# Fitting an antibody to a helical face of a bacterial phosphatase

The site on this bacterial protein-tyrosine-phosphatase posed a mixed chemical problem. Its helices carried arginines and acidic residues beside alanines and leucines, so a binder had to cover nonpolar surface without stranding charges away from water. The binder was an antibody Fv, and each candidate was compared with the working design, the best so far. All structures and shifts in binding were predicted, not measured.

Target: MKFVTTLHKGWSILTRRLREQGVWVTLQWAWGRGLSYVTGVPVLRYSRVTPQLYVGPQFNAAGKRALEREGITAVVNLRTEFDDAAHGLAFPHYCYLPTIDDDSPSAEHFQRGVDFIRAQIAAGRKVYIHCKAGVGRAPTLAAAYLIAEGDTLDGAIARIKQARPFITITPPQMAALRTYAAELEQLRD

Starting design: VH: QVQLVQSGAEVKKPGSSVKVSCKASGYINVIDAISWVRQAPGQGLEYLGYIFPYSGFANYNEKFKGRVTITADKSTSTAYMELSSLRSEDTAVYYCARSRVPRGFDLSFDVWGQGTMVTVSS VL: DVVMTQSPLSLPVTLGQPASISCRSSQSRVHGGGKLYVNWFQQRPGQSPRRLIYKTSNRASGVPDRFSGSGSGTDFTLKISRVEAEDVGVYYCMQGLQYPFTFGQGTKLEIK

Predicted complex (target, then binder):
Amino acid sequence: MKFVTTLHKGWSILTRRLREQGVWVTLQWAWGRGLSYVTGVPVLRYSRVTPQLYVGPQFNAAGKRALEREGITAVVNLRTEFDDAAHGLAFPHYCYLPTIDDDSPSAEHFQRGVDFIRAQIAAGRKVYIHCKAGVGRAPTLAAAYLIAEGDTLDGAIARIKQARPFITITPPQMAALRTYAAELEQLRD
Amino acid sequence: QVQLVQSGAEVKKPGSSVKVSCKASGYINVIDAISWVRQAPGQGLEYLGYIFPYSGFANYNEKFKGRVTITADKSTSTAYMELSSLRSEDTAVYYCARSRVPRGFDLSFDVWGQGTMVTVSS
Amino acid sequence: DVVMTQSPLSLPVTLGQPASISCRSSQSRVHGGGKLYVNWFQQRPGQSPRRLIYKTSNRASGVPDRFSGSGSGTDFTLKISRVEAEDVGVYYCMQGLQYPFTFGQGTKLEIK
């Protein structure tokens, strides 16, 4: 039963968020994710991490227009299950890095994403990084970019949470970020 | 310690293409970028583009209108620059240069190849 | 594009005397708000460029201490405290921060 399975998954997510993130952050999640799910338009208040770096959920055609009005011309998509280009939603500068939900990109894809973001920002563009809900895969890559710019792991996550407090980085995603931060630190000296 | 060794000089006709190689003497790691720069006779330096060989990500100067393609083979530590639809004004010495980018994004070209003369004449 | 403008374009100098090369950028900041930095390169006759200075003021390994770099905002300077015969060549400033990356026109240093 698709409806019953969806309700069980929804209840499991809600109770986990209440337990792990508290009532206030769970309400922000329900509002921000709920509104974007219904409309297909990202709630930009929860997406702007820096003036040029955005993290958010999947968008539809109306959402694309809203992102264009925000000045976004570059997108990284981390979904295996949905390619923006195949659905007429691709932006002029598009990086597709399919990643299994709740998992991390391969090391090579991880660095390719960081290199793409660096290039777009150096060209003066705004970058929107997305997955389905914008709480796991996309924040993970955004954190990797911030670490590459010089943030500590904890600092990068804190900056993303300042905009998007309900992000949920999974244990494999956190392990990939720790490995990335350690590797960069060794190469820095 | 790292040295960049480029392929030899080439003479080409207008409308053809040229592919110049740049082999690094050491391993190319995740923070290394290889850039391509050219210098026409008696002129200054002009930036063409770069590649991060580890990830394969490349970016190009739009002034070349898609005529430049930069690739790399990380197993051989070799980068390649291909320039198509050659014109006489493409006659230049073509250099590769390495940058290390351990933090942020700042290409500083700490090591240069010896240069490859490409002459375009009918 | 960030335009890098060098002056002078030709610099005749007496051996043992100081030399100073200026580089002015069209903007003081790059995308994202960071400060602009410059790199300096030396190209001796018939040779590849060689990095002298990176991040405005850091001397590259193996570069004599008579070379120094300074500057901030839009104005950057390469100084040679005492010019030697081996310093003949063309000097370039460059920014590698904001795409497309750009060079100054070059300054030809000669011994008079």

Numbering is sequential along each chain, not by an antibody scheme. Binder residues are marked heavy or light; all others belong to the target.

## 1. Heavy V30R and light G32S

Heavy Val30, in CDR-H1, rested on Gln111, and the backbone of light Gly32, in CDR-L1, hydrogen-bonded to Gln52. With both changes present, the binder's hold was predicted to tighten, and this became the working design.

Heavy Arg30 kept Gln111, reached Leu187 and formed a salt bridge with Glu183. Light Ser32 only grazed Gln52 and Ile121, and heavy Ser55 lost its backbone bond to Arg112. Arginine's long stem and charged tip probably supplied the gain, though the changes were not separated.

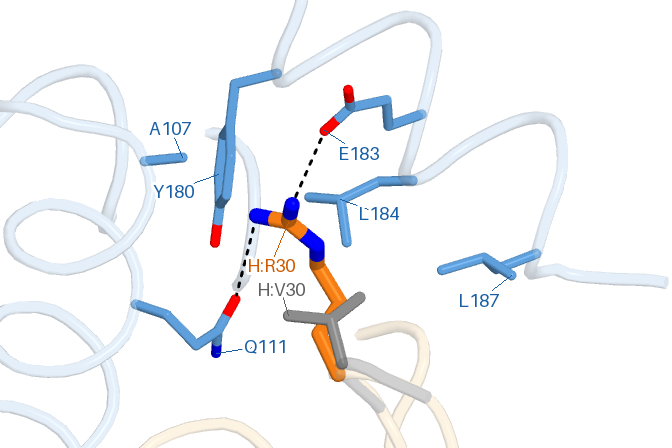
Heavy V30R near Gln111, Glu183 and Leu187, with the old side chain gray, the new one orange and target residues blue. Here and below, any dashes link polar atoms that lie close in one sampled model; the text goes by what most predictions agree on, which may be fewer bonds.

## 2. Heavy S55R and heavy R103G

Heavy Ser55, in CDR-H2, touched Arg112 and hydrogen-bonded to Asp115; heavy Arg103, in CDR-H3, lay against Gly150 and Arg188. This form was predicted to perform far worse than the working design and was dropped.

Neither new residue could be placed reliably. Crowding an arginine beside Arg112 or loosening CDR-H3 with glycine could each have been responsible.

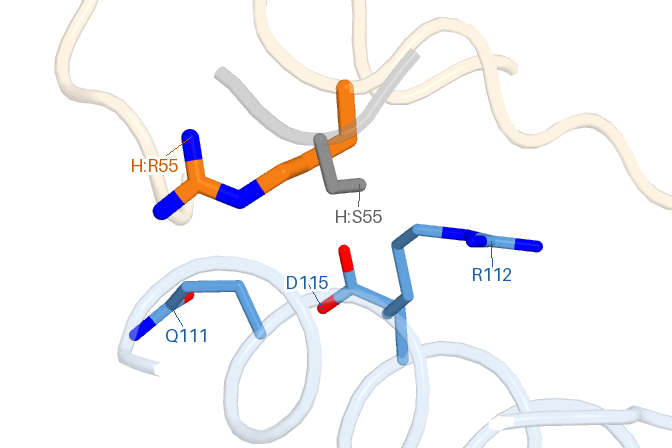
Heavy S55R with Gln111, Arg112 and Asp115.

## 3. Heavy F52Y

Heavy Phe52, in CDR-H2, leaned on Asp115. The candidate's computed binding paralleled that of the working design, so phenylalanine stayed.

Tyrosine made the same contact, and heavy Ser55 regained its backbone bond to Arg112. The added hydroxyl apparently found no useful partner.

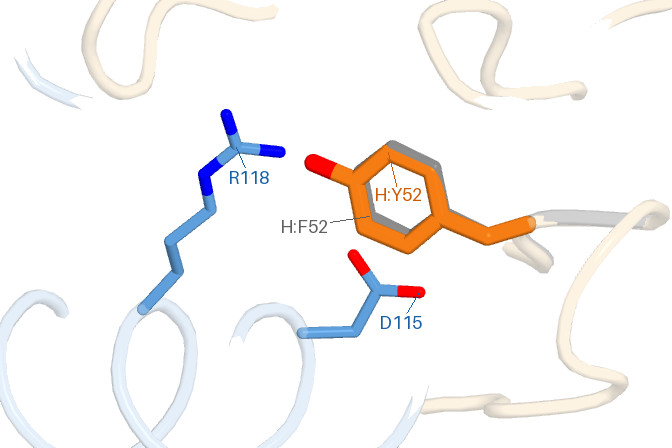
Heavy F52Y beside Asp115 and Arg118.

## 4. Heavy I28L and light F101L

Neither heavy Ile28, in CDR-H1, nor light Phe101, in CDR-L3, touched the target consistently. The candidate was predicted to bind better, and both changes were carried forward.

Neither leucine made a lasting contact. The heavy Ser55 backbone bond to Arg112 returned, but it had done so without benefit in candidate 3. The contacts left this gain unexplained.

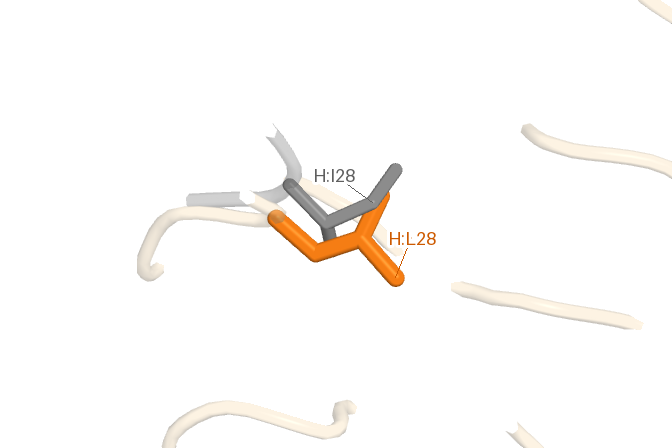
Heavy I28L, with no target residue near enough to draw.

## 5. Heavy F105Y and light Y99G

Heavy Phe105, in CDR-H3, sat on Ala122. Light Tyr99, in CDR-L3, covered Ala122 and Ala123 and bonded to Ala122 backbone to backbone. With these changes, the predicted hold stayed about the same, and neither was kept.

Heavy Tyr105 added contact with Arg118, while light Gly99 lost the bond and merely brushed Ala122. A gain and a loss may have cancelled.

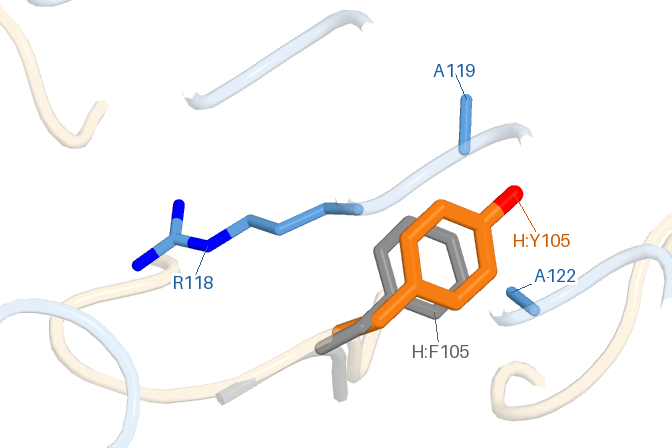
Heavy F105Y with Arg118, Ala119 and Ala122.

## 6. Heavy R30G and light S32A

Heavy Arg30 now lay along Gln111, Tyr180 and Leu187 while pairing with Glu183; light Ser32 skimmed Gln52 and Ile121. In the model, this form performed worse than the working design and was set aside.

Light Ala32 behaved like the serine, but heavy Gly30 retained only a faint touch on Gln111. Losing the arginine's packing and salt bridge was the likelier cause.

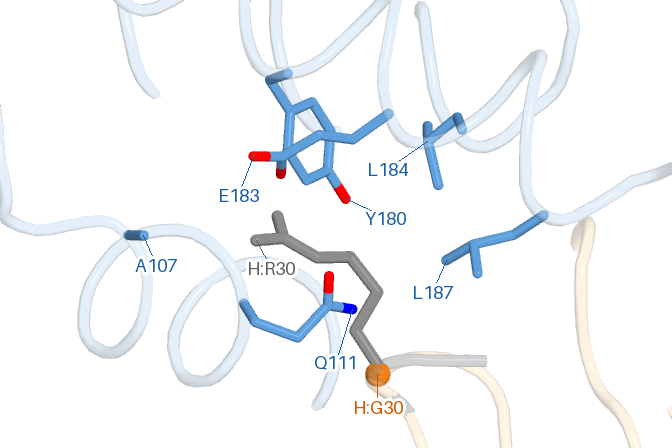
Heavy R30G near Gln111, Tyr180, Glu183 and Leu187.

## 7. Heavy N29D and heavy Y54M

Heavy Asn29, in CDR-H1, touched Leu187, and heavy Tyr54, in CDR-H2, lay across Glu108 and Gln111. Predicted binding fell far short of the working design, which was retained.

Heavy Asp29 still met Leu187, but heavy Met54 scarcely reached Gln111. In CDR-H3, heavy Pro102 lost its backbone bond to Arg188, and heavy Gly104 traded its bond with Ala148 for one to Glu149. Removing the ring and putting a charge against leucine were both plausible costs.

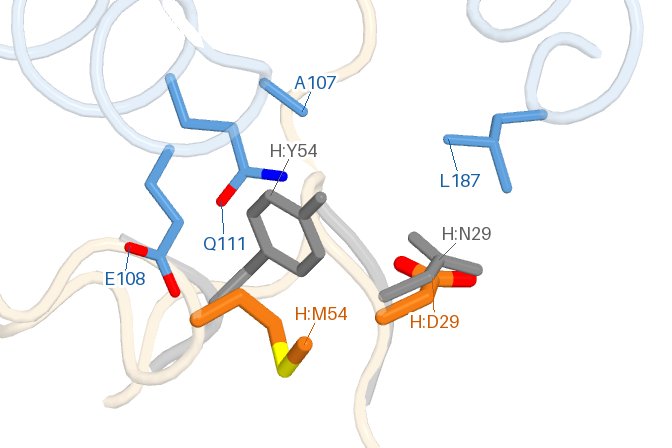
Heavy Y54M and N29D with Glu108, Gln111 and Leu187.

## 8. Heavy F57Y and light Y99Q

Heavy Phe57, in CDR-H2, covered Asp115, Phe116 and Ala119, while light Tyr99 held Ala122 and Ala123. The candidate was expected to bind about equally and was not adopted.

Heavy Tyr57 preserved the ring's contacts, but light Gln99 made no steady ones. CDR-H3 gave up some packing and its Ala148 bond while gaining backbone bonds to Arg118 and Glu149, perhaps in compensation.

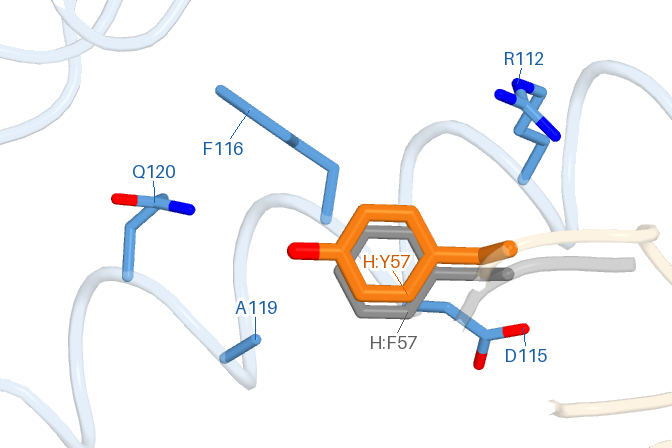
Heavy F57Y beside Asp115, Phe116 and Ala119.

## 9. Heavy Y54V

Heavy Tyr54 spanned Glu108 and Gln111. With valine in its place, the hold was predicted to loosen greatly, so tyrosine stayed.

Valine made no consistent contact, and the salt bridge from heavy Lys74, in the framework, to Glu108 disappeared. This lone change suggested that a short, branched side chain could not replace the ring's reach across the helix.

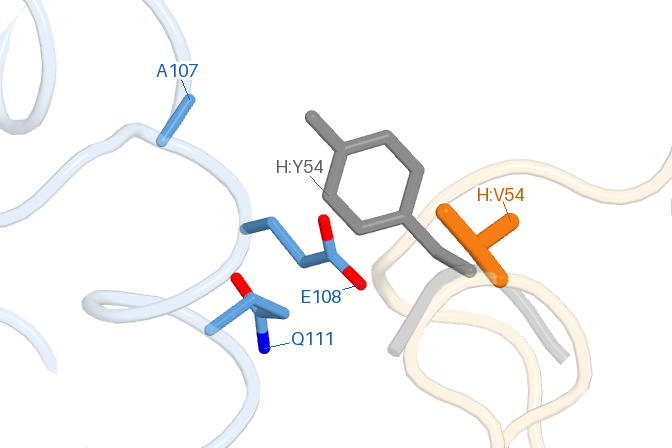
Heavy Y54V with Ala107, Glu108 and Gln111.

## 10. Heavy Y54L and heavy R103V

Heavy Tyr54 covered Glu108 and Gln111; heavy Arg103 touched Glu149, Gly150 and the like-charged Arg188. This form was computed to perform far worse than the working design and was discarded.

Heavy Leu54 hardly met Gln111, and heavy Val103 kept only Arg188, although heavy Val101 gained a backbone bond to Arg118. Given candidate 9, the missing ring probably outweighed any relief of charge repulsion.

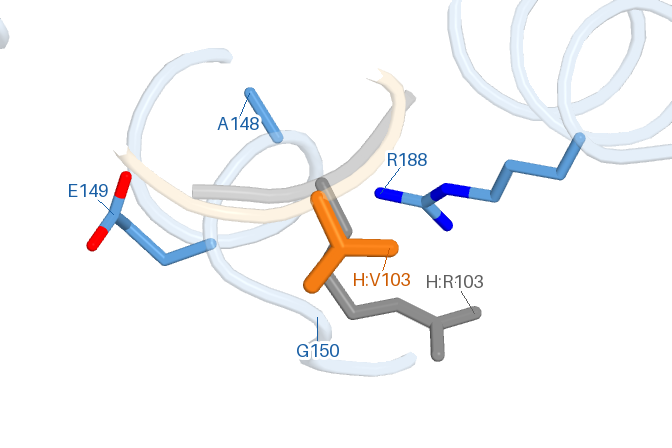
Heavy R103V near Glu149, Gly150 and Arg188.

## 11. Heavy R30V and heavy G104R

Heavy Arg30 paired with Glu183 amid Gln111, Tyr180 and Leu187, and the backbone of heavy Gly104 bonded to Arg118 and Ala148. The candidate underperformed the working design in predicted binding and was dropped.

Heavy Val30 reached only Gln111. Heavy Arg104 lost the glycine's bonds and just skimmed Ala148 and Glu149, suggesting little room for a side chain there. Either change could have hurt.

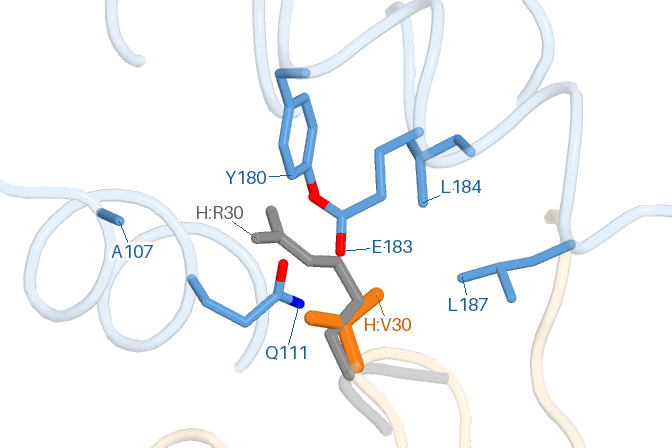
Heavy R30V with Gln111, Tyr180, Glu183 and Leu187.

## 12. Light Y99L

Light Tyr99 rested on Ala122 and Ala123, its backbone bonded to that of Ala122. The leucine variant was predicted to bind better and became the working design.

Leucine kept those contacts and added Ala119. Its branched, nonpolar side chain probably fitted the alanine patch more closely than a flat ring, whereas glycine and glutamine had left it largely uncovered.

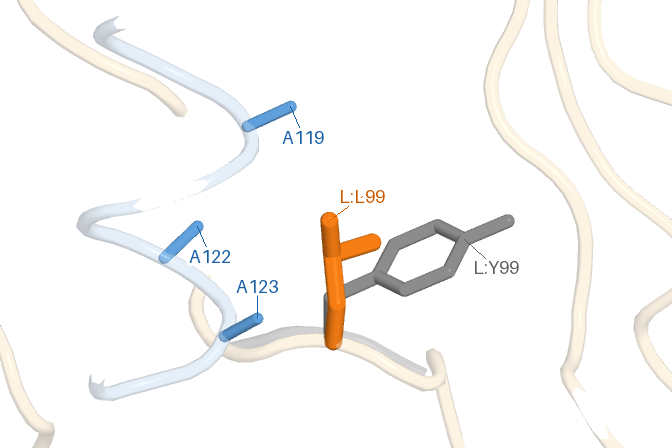
Light Y99L beside Ala119, Ala122 and Ala123.

## 13. Heavy P102S and heavy R103Y

Heavy Pro102 touched Arg188 and bonded to it through the backbone; heavy Arg103 lay against Gly150 and Arg188. With both replaced, the modelled hold was essentially unchanged, and the working design stood.

Heavy Tyr103 added Ala148, Leu184 and a hydrogen bond to Glu185. The heavy Ser102 backbone bonded to Arg118 instead of Arg188, while heavy Gly104 lost its Arg118 bond. The loop seemed to have exchanged contacts of similar worth.

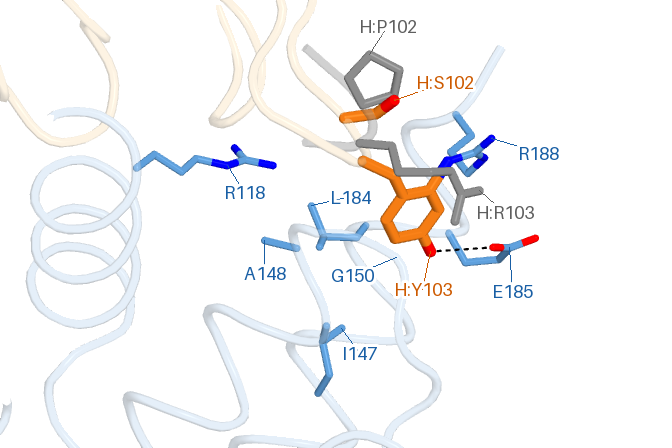
Heavy R103Y and P102S among Arg118, Ala148, Leu184, Glu185 and Arg188.

## 14. Heavy R100S and light L97F

Heavy Arg100, in CDR-H3, hydrogen-bonded to the Leu187 backbone, and light Leu97, in CDR-L3, grazed Ala122. This form was predicted to perform on a par with the working design and was not kept.

Heavy Ser100 lost the bond, and light Phe97 remained peripheral. That bond was probably worth little, perhaps because water could replace it.

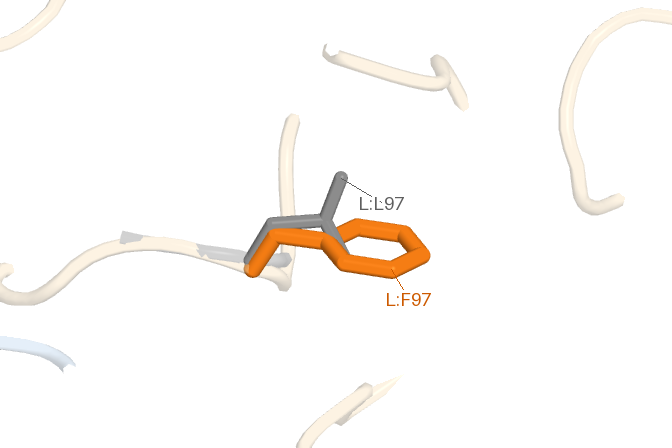
Light L97F, with no target residue close enough to show.

## 15. Heavy R30W and heavy G104R

Heavy Arg30 contacted Gln111, Tyr180, Leu184 and Leu187 and paired with Glu183; heavy Gly104 bonded to Arg118 and Ala148. Computed binding trailed that of the working design, so neither change was adopted.

Tryptophan covered the same surface without the salt bridge, and heavy Arg104 again lost the backbone bonds. Bulk may not substitute for charge, but heavy G104R, shared with candidate 11, could also explain the decline.

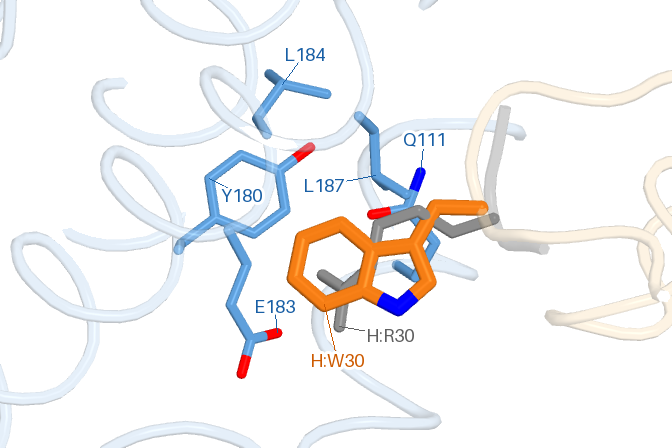
Heavy R30W among Gln111, Tyr180, Glu183, Leu184 and Leu187.

## 16. Heavy R103K and light L97S

Heavy Arg103 touched Gly150 and Arg188, and light Leu97 brushed Ala122. The candidate was expected to bind about equally and was left behind.

Lysine kept the packing without the close approach of like charges, light Ser97 stayed marginal, and light His31 gained a backbone bond to Gln52. Both changed positions appeared tolerant.

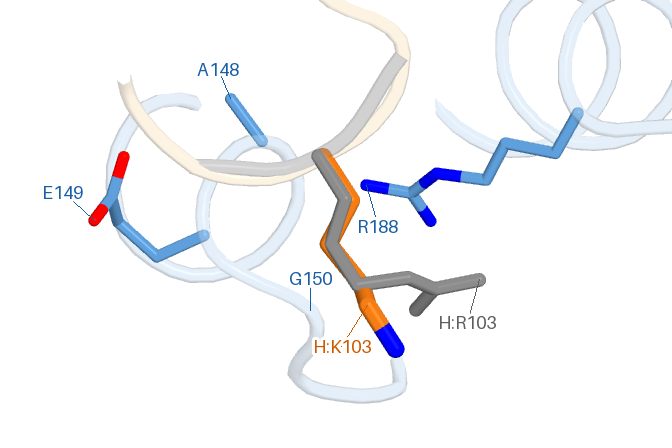
Heavy R103K near Gly150 and Arg188.

## 17. Heavy G56A

The backbone of heavy Gly56, in CDR-H2, hydrogen-bonded to Arg112. With alanine present, the hold was predicted to stay level, and glycine was retained.

The bond persisted, and the methyl group seemed neither to obstruct it nor to add packing.

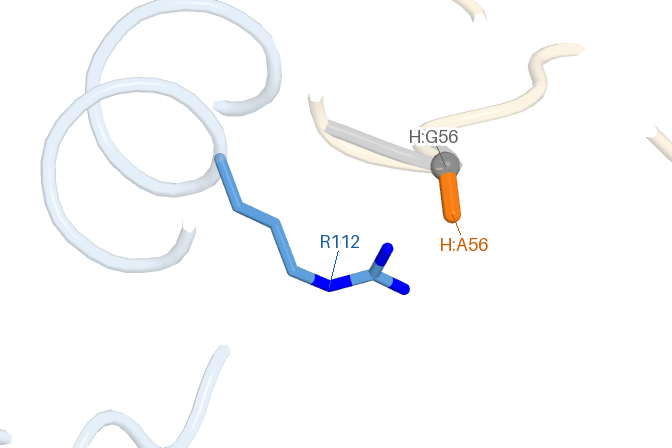
Heavy G56A beside Arg112.

## What the predictions favored

Candidate 12 was the best overall, carrying heavy I28L and V30R with light G32S, Y99L and F101L. It ranked far above the start in predicted binding, with a confidently modelled interface.

Final design: VH: QVQLVQSGAEVKKPGSSVKVSCKASGYLNRIDAISWVRQAPGQGLEYLGYIFPYSGFANYNEKFKGRVTITADKSTSTAYMELSSLRSEDTAVYYCARSRVPRGFDLSFDVWGQGTMVTVSS VL: DVVMTQSPLSLPVTLGQPASISCRSSQSRVHSGGKLYVNWFQQRPGQSPRRLIYKTSNRASGVPDRFSGSGSGTDFTLKISRVEAEDVGVYYCMQGLQLPLTFGQGTKLEIK

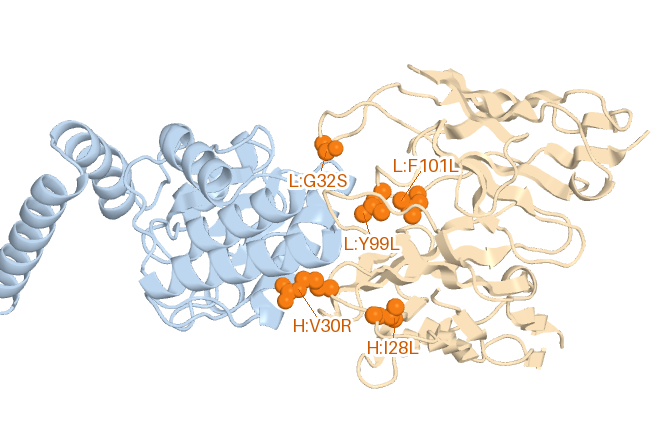
The final complex, with the target pale blue, the binder pale orange and side chains that differ from the start as orange spheres.

The predictions favored a long, positive side chain at heavy 30 to cross Tyr180 and Leu187 and pair with Glu183, tyrosine at heavy 54 against Gln111, and leucine at light 99 on the alanine patch. Around these, the best design kept aromatic rings at heavy 52 and 57 near Asp115, a small hydrogen-bonding serine at heavy 55, and glycine at heavy 104 for backbone bonds to Arg118 and Ala148. Leucines at heavy 28 and light 101 were favored as a pair, without steady target contact.

The clearest thing to avoid was an aliphatic replacement for heavy Tyr54. The predictions also disfavored candidates that removed heavy Arg30 or put arginine at heavy 55 or 104, although those changes were never tried alone. Extra hydroxyls on the rings and rearranged contacts near Arg188 brought no net predicted advantage.